Biochemist: The target is a bacterial histidine kinase.

Target sequence: MLTVKDVMVPEVVTISPYSTLREALSMMKERQVKSLVVERQHAHDAYGMLSYRELLDTVVAQEGDVDLLNVYDAATIPAITVNEQLSVRQAAALMSRYHLSRLIVVEGNQLVGLLAMNDILARLMEELT

Starting minibinder: MSEDKKIELVSILFSEEDGKIYVEYEYRIFSPENPEGLSAYFKLILDKKTGKVTIAADNMERVLEVFRILGVSEEEIEELIKKLKKLVQ

Structure prediction before any mutation:
Amino acid sequence: MLTVKDVMVPEVVTISPYSTLREALSMMKERQVKSLVVERQHAHDAYGMLSYRELLDTVVAQEGDVDLLNVYDAATIPAITVNEQLSVRQAAALMSRYHLSRLIVVEGNQLVGLLAMNDILARLMEELT
Amino acid sequence: MSEDKKIELVSILFSEEDGKIYVEYEYRIFSPENPEGLSAYFKLILDKKTGKVTIAADNMERVLEVFRILGVSEEEIEELIKKLKKLVQ
């Protein structure tokens, strides 16, 4: 049985909630990622997600100014998180139900990875041979 | 009067361990008496073998206060449980 740990990417690009949206966009371009995990200010705070969906809503639909708005203005906070032991089947069902392309992976209240739909699909395609 | 309190959803965690799926919620309840917020933590536990769902909380009184402030009905709780069961099917 495949678990989230088996498919996830452990290197996660993060950003401060106090960064501007322009800085977030520049980081996504420079790091070639489609989403950023929003850092917690305190250990009991939530992780967030800033992806193209949040940016389209805030910047395009709502005409937000990327120099005046911060990451916390656009990000989804709290983001839904999963642990490493969750099965890939359950993670896929969660993605489908909540229309998510990525899930933040935590272990013992620590960020340990990011699971993307493309990683699941790539693994599935490999096994269909 | 209770509408003067503010609630913040802090985290939602889906996890699996020992044949059970957990959905853990944490809210914080802010009031003038507790400006830093009080934690209201609960989890839904789905047993994959039996399909039974149970709820556990460290402080059920605080959790019930969250439900009251959010206007969560018994019907909405039942629908959430039903949706959770679908994740394992």
């Amino acid at each position: 049985m495949l678990t989230v740990k088996d498919v996830m990417v452990p290197e996660v690009v993060t950003i401060s909630p106090y960064s501007t949206l322009r800085e977030a966009l520049s980081m996504m371009k420079e790091r070639q990622v489609k989403s950023l995990v929003v850092e917690r200010q305190h250990a009991h705070d939530a992780y967030g997600m800033l992806s193209y969906r949040e940016l389209l809503d805030t910047v395009v639909a709502q005409e937000g100014d990327v120099d005046l708005l911060n990451v916390y203005d656009a990000a989804t906070i709290p983001a839904i998180t999963v642990n490493e032991q969750l099965s890939v089947r359950q993670a896929a069902a969660l993605m489908s139900r909540y229309h998510l392309s990525r899930l933040i992976v935590v272990e013992g209240n620590q960020l340990v990875g990011l699971l993307a739909m493309n990683d699941i699909l790539a693994r599935l395609m490999e096994e269909l041979t | 009067m209770s509408e003067d309190k503010k609630i913040e959803l802090v985290s939602i965690l889906f996890s699996e361990e020992d044949g059970k799926i957990y959905v853990e919620y944490e809210y914080r309840i802010f009031s003038p008496e507790n400006p830093e917020g009080l934690s209201a933590y609960f989890k839904l536990i789905l047993d994959k073998k039996t399909g039974k769902v149970t709820i556990a909380a460290d402080n059920m009184e605080r959790v019930l206060e969250v439900f009251r402030i959010l206007g969560v009905s018994e019907e909405e709780i039942e629908e959430l449980i039903k949706k959770l069961k679908k994740l394992v099917q």

Structural biologist: All the structures and binding effects discussed here are computed predictions, and none comes from a laboratory measurement.

Biochemist: The first mutant is I21L, on the binder's second strand, where isoleucine rests against target Q90. What happens?

Structural biologist: The change is predicted to be beneficial, and this mutant becomes the parent. L21 only grazes target L86 and Q90, but binder L87 gains contact with target L94. The benefit may be indirect, with leucine's shape letting nearby side chains settle better.

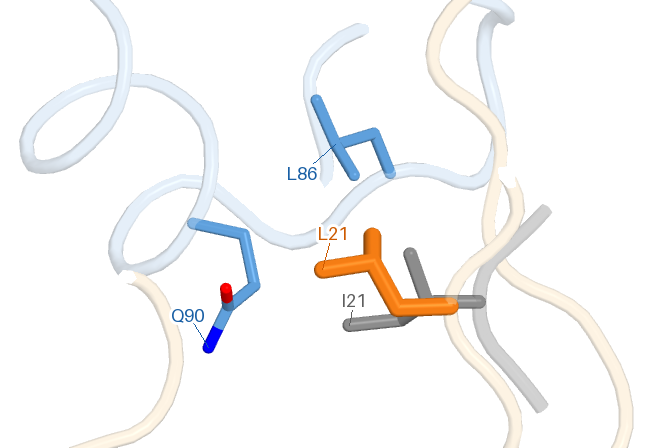
I21L beside target L86 and Q90, with the old side chain gray, the new one orange and target residues blue. Dashes in these pictures mark polar contacts in a single prediction; a bond that most other predictions lack is treated as absent in the text.

Biochemist: On the same strand, R28 lies against target H44. What about R28F?

Structural biologist: This is expected to be a much stronger binder, and it is carried forward. F28 contacts target A43 and H44, while binder V10 and F30 also close in on H44. An aromatic ring probably gives this target loop a better packing surface than a flexible, charged arginine.

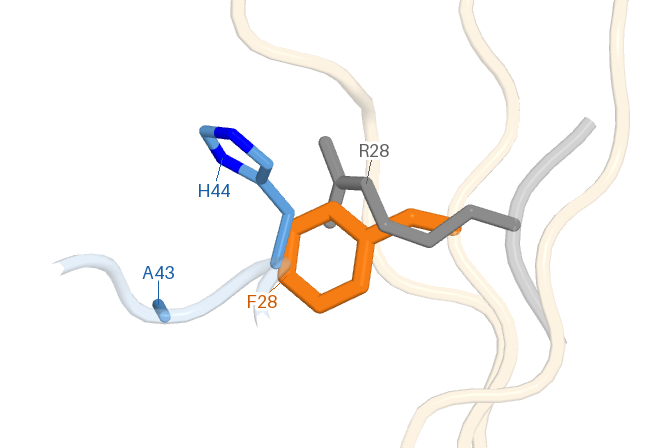
R28F with target A43 and H44.

Biochemist: L9, on the binder's first strand, touches target P78. How does L9R fare?

Structural biologist: It is predicted to be strongly deleterious. R9 leaves the proline and forms a salt bridge with target D45, while binder V10, I12 and F28 lose contact with target H44, P78 and A43, respectively. The charge pair apparently cannot repay the lost packing.

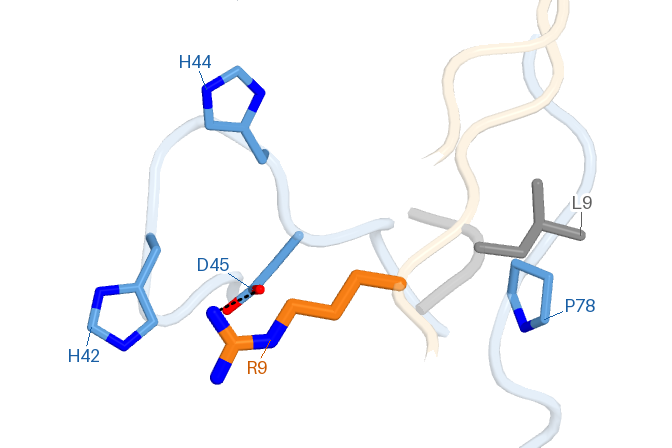
L9R with target H42, H44, D45 and P78.

Biochemist: Binder I12 sits against target P78 and I80, and its backbone hydrogen-bonds to T81. What does I12K do?

Structural biologist: A far weaker binder is expected. The mutant cannot be placed reliably on the target, so its contacts are unknown. Forcing a charge against that nonpolar patch is a plausible cause.

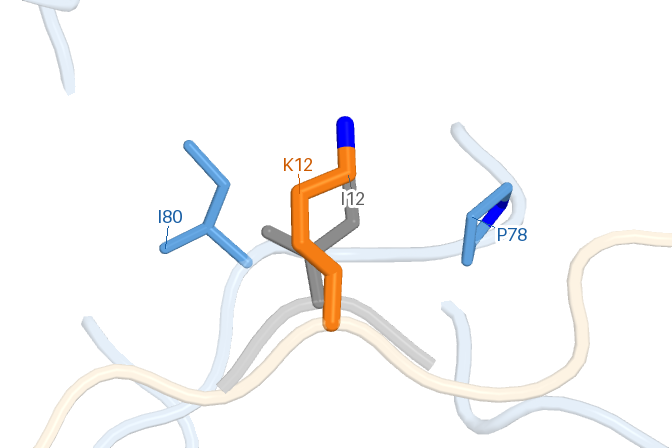
I12K overlaid on the parent's pose, with target P78 and I80.

Biochemist: Suppose V10K comes with L13N. The valine contacts target H44 and D45, and the leucine target T81 and V82.

Structural biologist: Together they are predicted to be highly deleterious. K10 makes a salt bridge with target D45 and a backbone hydrogen bond with A46, and N13 hydrogen-bonds to target T81. However, the leucine's packing disappears, and binder I12, F28 and F30 all lose contacts. Polar bonds seem a poor exchange here, though neither change can be blamed alone.

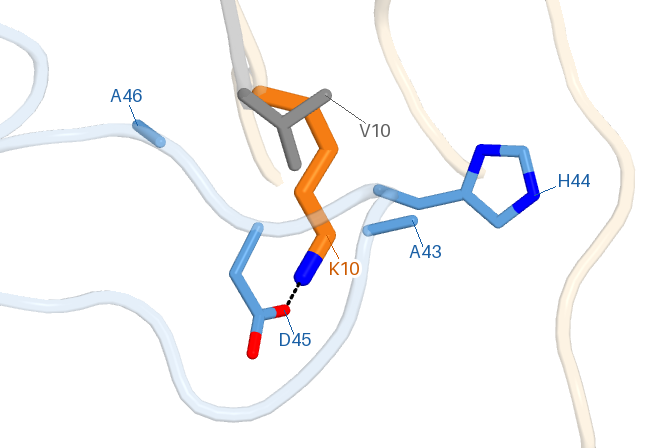
V10K with target A43, H44, D45 and A46.

Biochemist: What about F28R with L87M? F28 touches target A43 and H44, while L87, on the binder's second helix, meets target A93, L94 and R97.

Structural biologist: This mutant is expected to bind much more weakly. R28 only brushes H44, and binder V10 and F30 lose that histidine. M87 keeps target L94 and adds a backbone hydrogen bond to Q90, but gives up A93 and R97. Undoing R28F probably explains part of the loss, though methionine's share is unresolved.

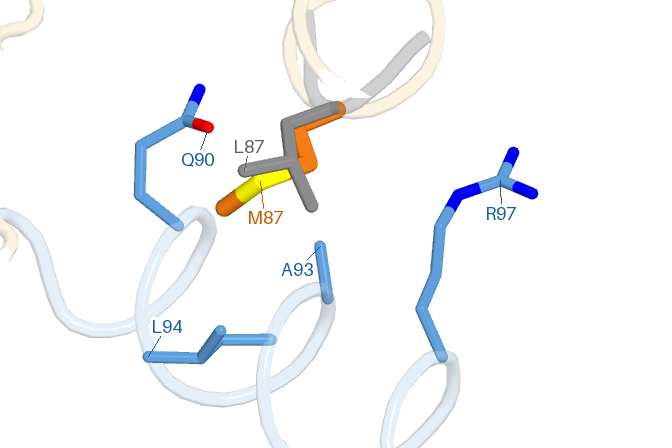
L87M with target Q90, A93, L94 and R97.

Biochemist: Neither E8 nor E24, on the binder's first and second strands, has a lasting target contact. What comes of E8K plus E24N?

Structural biologist: The pair is predicted to be beneficial, and both changes enter the parent. K8 forms a salt bridge with target D45 and hydrogen-bonds to the backbone of H44, while N24 stays out of the interface. Swapping a negative charge for a positive one near an aspartate is a plausible explanation, but no mutant separates the two changes.

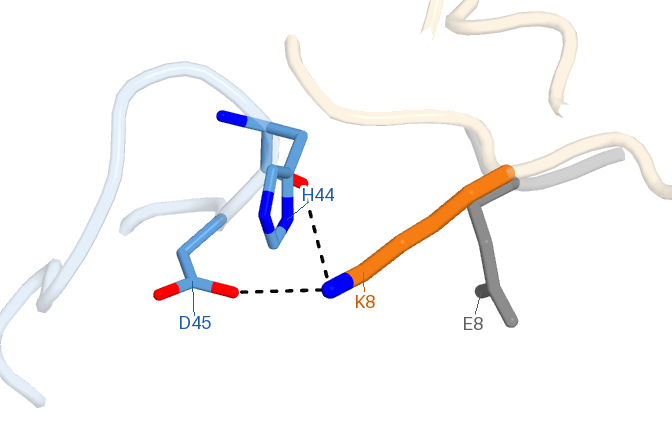
E8K with target H44 and D45.

Biochemist: Binder V10 lies against target H44 and D45. What is the effect of V10M?

Structural biologist: It is expected to be a weaker binder, so valine stays. M10 retains only D45, binder K8 loses both its bonds to that loop, and F28 loses target A43. The longer side chain may disturb its neighbours even though it is nonpolar.

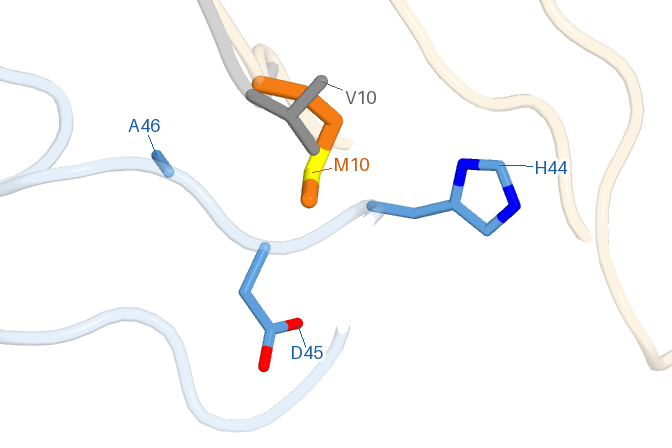
V10M with target H44, D45 and A46.

Biochemist: Binder F30 contacts target H44, and K48, in a binder loop, just reaches target Q90. How about F30V with K48R?

Structural biologist: The combination is predicted to be neutral and is not kept. V30 loses the histidine, and binder K8 and F28 each lose a contact with the same loop, while R48 and the backbone of binder L87 hydrogen-bond to Q90. Gains and losses may cancel, or both may be small.

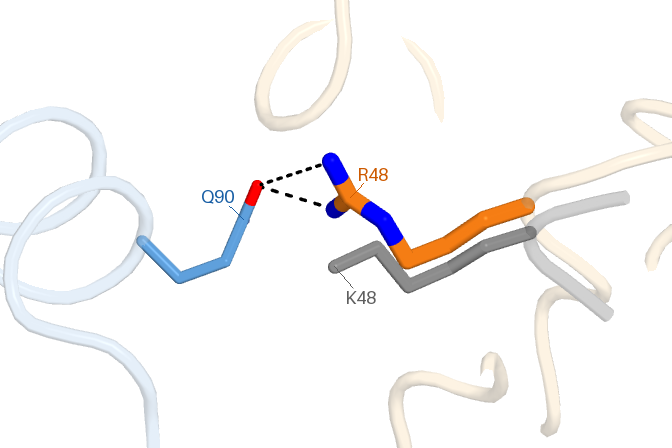
K48R with target Q90.

Biochemist: Binder F14 nestles among target I80, L94 and Y98, with its backbone paired to T81 and N83. What happens with F14M?

Structural biologist: A strongly deleterious effect is predicted. M14 keeps the backbone pairing and touches target L86 and L94, but loses I80 and Y98. Binder I12 also loses target P78. A flexible chain probably cannot fill the space between the target's strand and helix as the ring does.

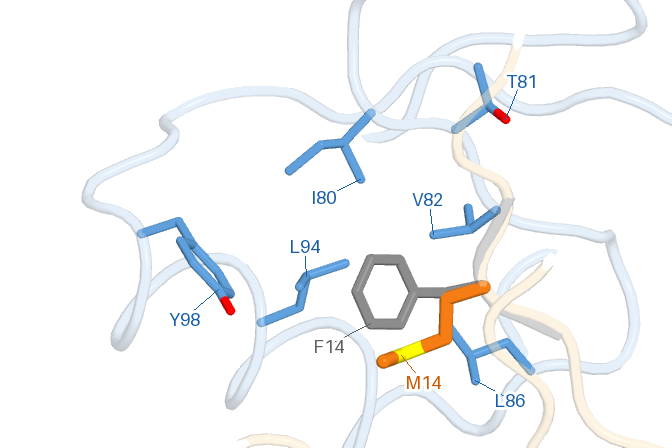
F14M with target I80, T81, V82, L86, L94 and Y98.

Biochemist: And F14Q, replacing that same ring beside target I80, L94 and Y98?

Structural biologist: The mutant is expected to be a much weaker binder. No dependable bound arrangement emerges, so I can only infer that a polar amide suits this hydrophobic site poorly.

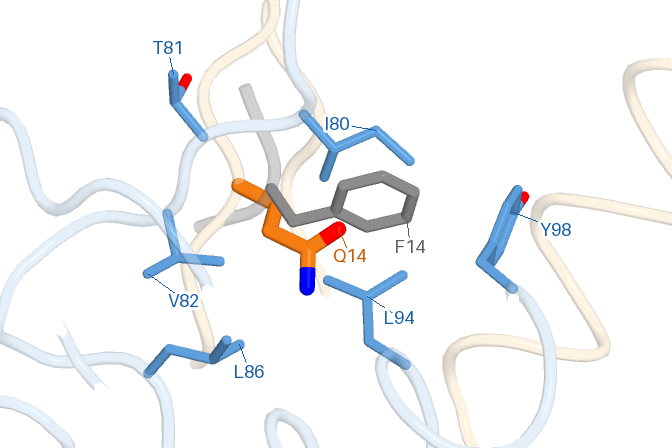
F14Q overlaid on the parent's pose, with target residues including I80, L94 and Y98.

Biochemist: What if V10K, at the contact with target H44 and D45, accompanies F14I, at the contact with target I80, L94 and Y98?

Structural biologist: That is predicted to be severely deleterious. I14 keeps the backbone bonds, but its side chain holds only L94. K10 touches target A43 and H44 and hydrogen-bonds to the A43 backbone, yet sits near the target's positively charged R40. Repulsion and an underfilled hydrophobic site could both contribute.

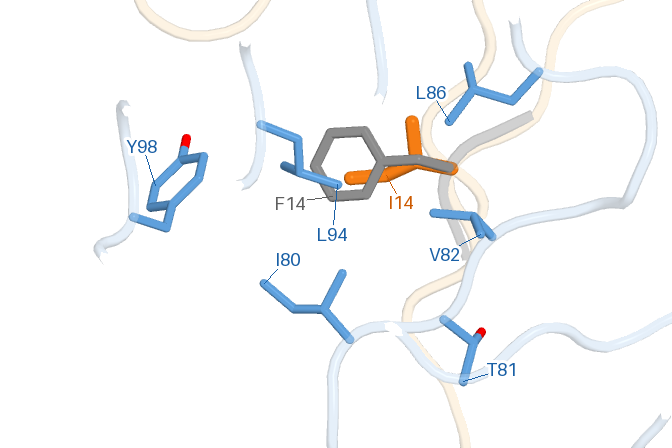
F14I with target I80, T81, V82, L86, L94 and Y98.

Biochemist: Binder F28 rests on target A43 and H44. What does F28Y do?

Structural biologist: It is predicted to be neutral, and the parent keeps phenylalanine. Y28 makes the same contacts, suggesting that the ring matters and the hydroxyl adds little.

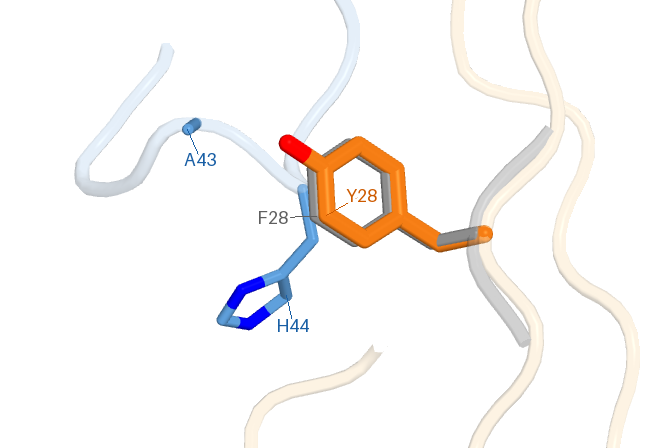
F28Y with target A43 and H44.

Biochemist: K83, on the binder's second helix, skims target Y98. How does K83R compare?

Structural biologist: Binding is expected to be about the same, so lysine stays. R83 lies more fully against Y98, and binder K86 gains a backbone hydrogen bond to target R97. These extra contacts apparently count for little.

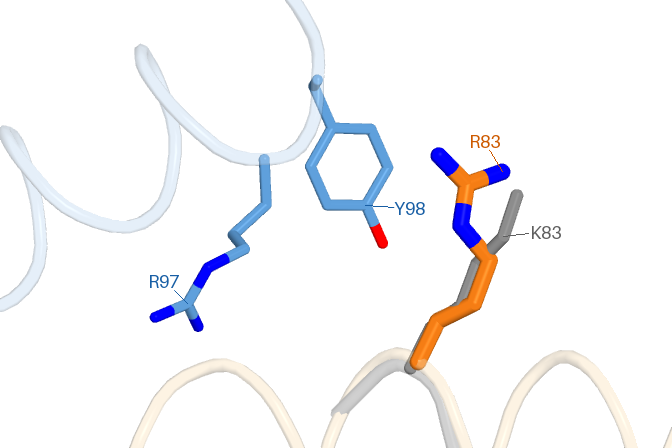
K83R with target R97 and Y98.

Biochemist: Binder S15 touches target N83. What about S15N?

Structural biologist: The prediction is neutral, leaving the parent as it is. N15 still meets N83, so this position seems to accept either small polar residue. Binder F14 loses target Y98, which suggests that this contact alone does not explain the ring's value.

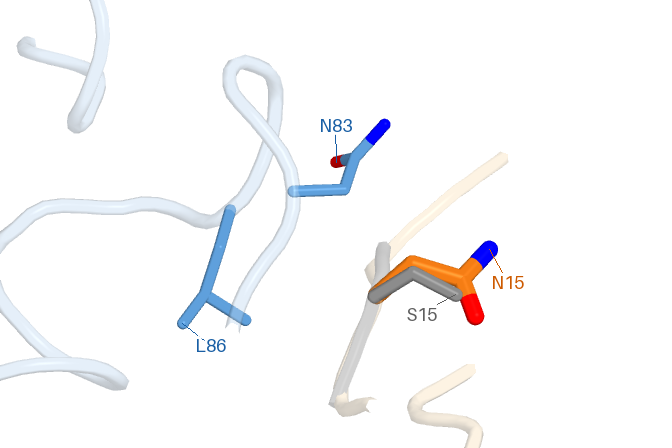
S15N with target N83 and L86.

Biochemist: Binder L9 contacts target P78, and F14 contacts target I80, L94 and Y98. What happens with L9Y and F14Y together?

Structural biologist: A far weaker binder is expected, with no trustworthy placement on the target. Tyrosine might be too bulky at position 9, or bury an unpartnered hydroxyl at position 14, but the two effects cannot be separated.

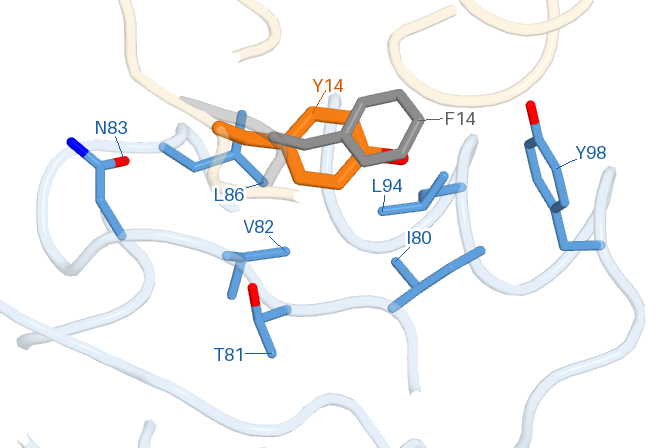
F14Y overlaid on the parent's pose, with target residues including I80, L94 and Y98.

Biochemist: Binder K86, on the second helix, makes glancing contact with target R97. What does K86E do?

Structural biologist: The change is predicted to be neutral and is not adopted. E86 makes a backbone hydrogen bond to R97, but no salt bridge appears. The opposite charges may be too exposed to water to gain much from each other.

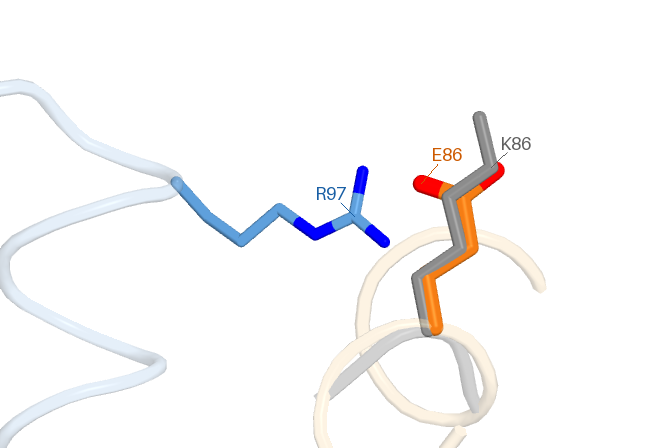
K86E with target R97.

Biochemist: Which design comes out best overall?

Structural biologist: The parent carrying E8K, I21L, E24N and R28F. It is expected to be a much stronger binder than the starting design, and its interface is modelled with confidence.

Its sequence: MSEDKKIKLVSILFSEEDGKLYVNYEYFIFSPENPEGLSAYFKLILDKKTGKVTIAADNMERVLEVFRILGVSEEEIEELIKKLKKLVQ

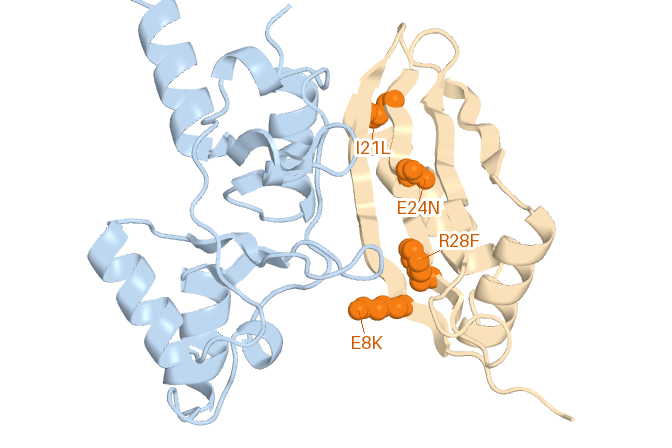
The whole final complex, with the target pale blue, the binder pale orange and side chains that differ from the start as orange spheres.

Biochemist: So what does this target want from a binder?

Structural biologist: The predictions favor a binder strand that pairs with the backbone of target T81 and N83 and covers the surrounding surface with nonpolar side chains. Binder L9 and I12 meet target P78, L13 meets target T81 and V82, and F14 reaches between target I80 and L94. Alongside them, binder E16 hydrogen-bonds to target S87, and binder L87 lies against the target helix. Leucine is preferred to isoleucine at binder position 21.

At the target loop from A43 to D45, they favor an aromatic ring at binder position 28, a compact valine at 10 and probably a lysine at 8. Binder positions 15, 83 and 86 appear tolerant of the changes tried.

They argue against replacing F14, lengthening V10, or putting charged or polar side chains at the strand's packing positions. In these models, a new salt bridge accompanies a gain only where the existing packing is preserved.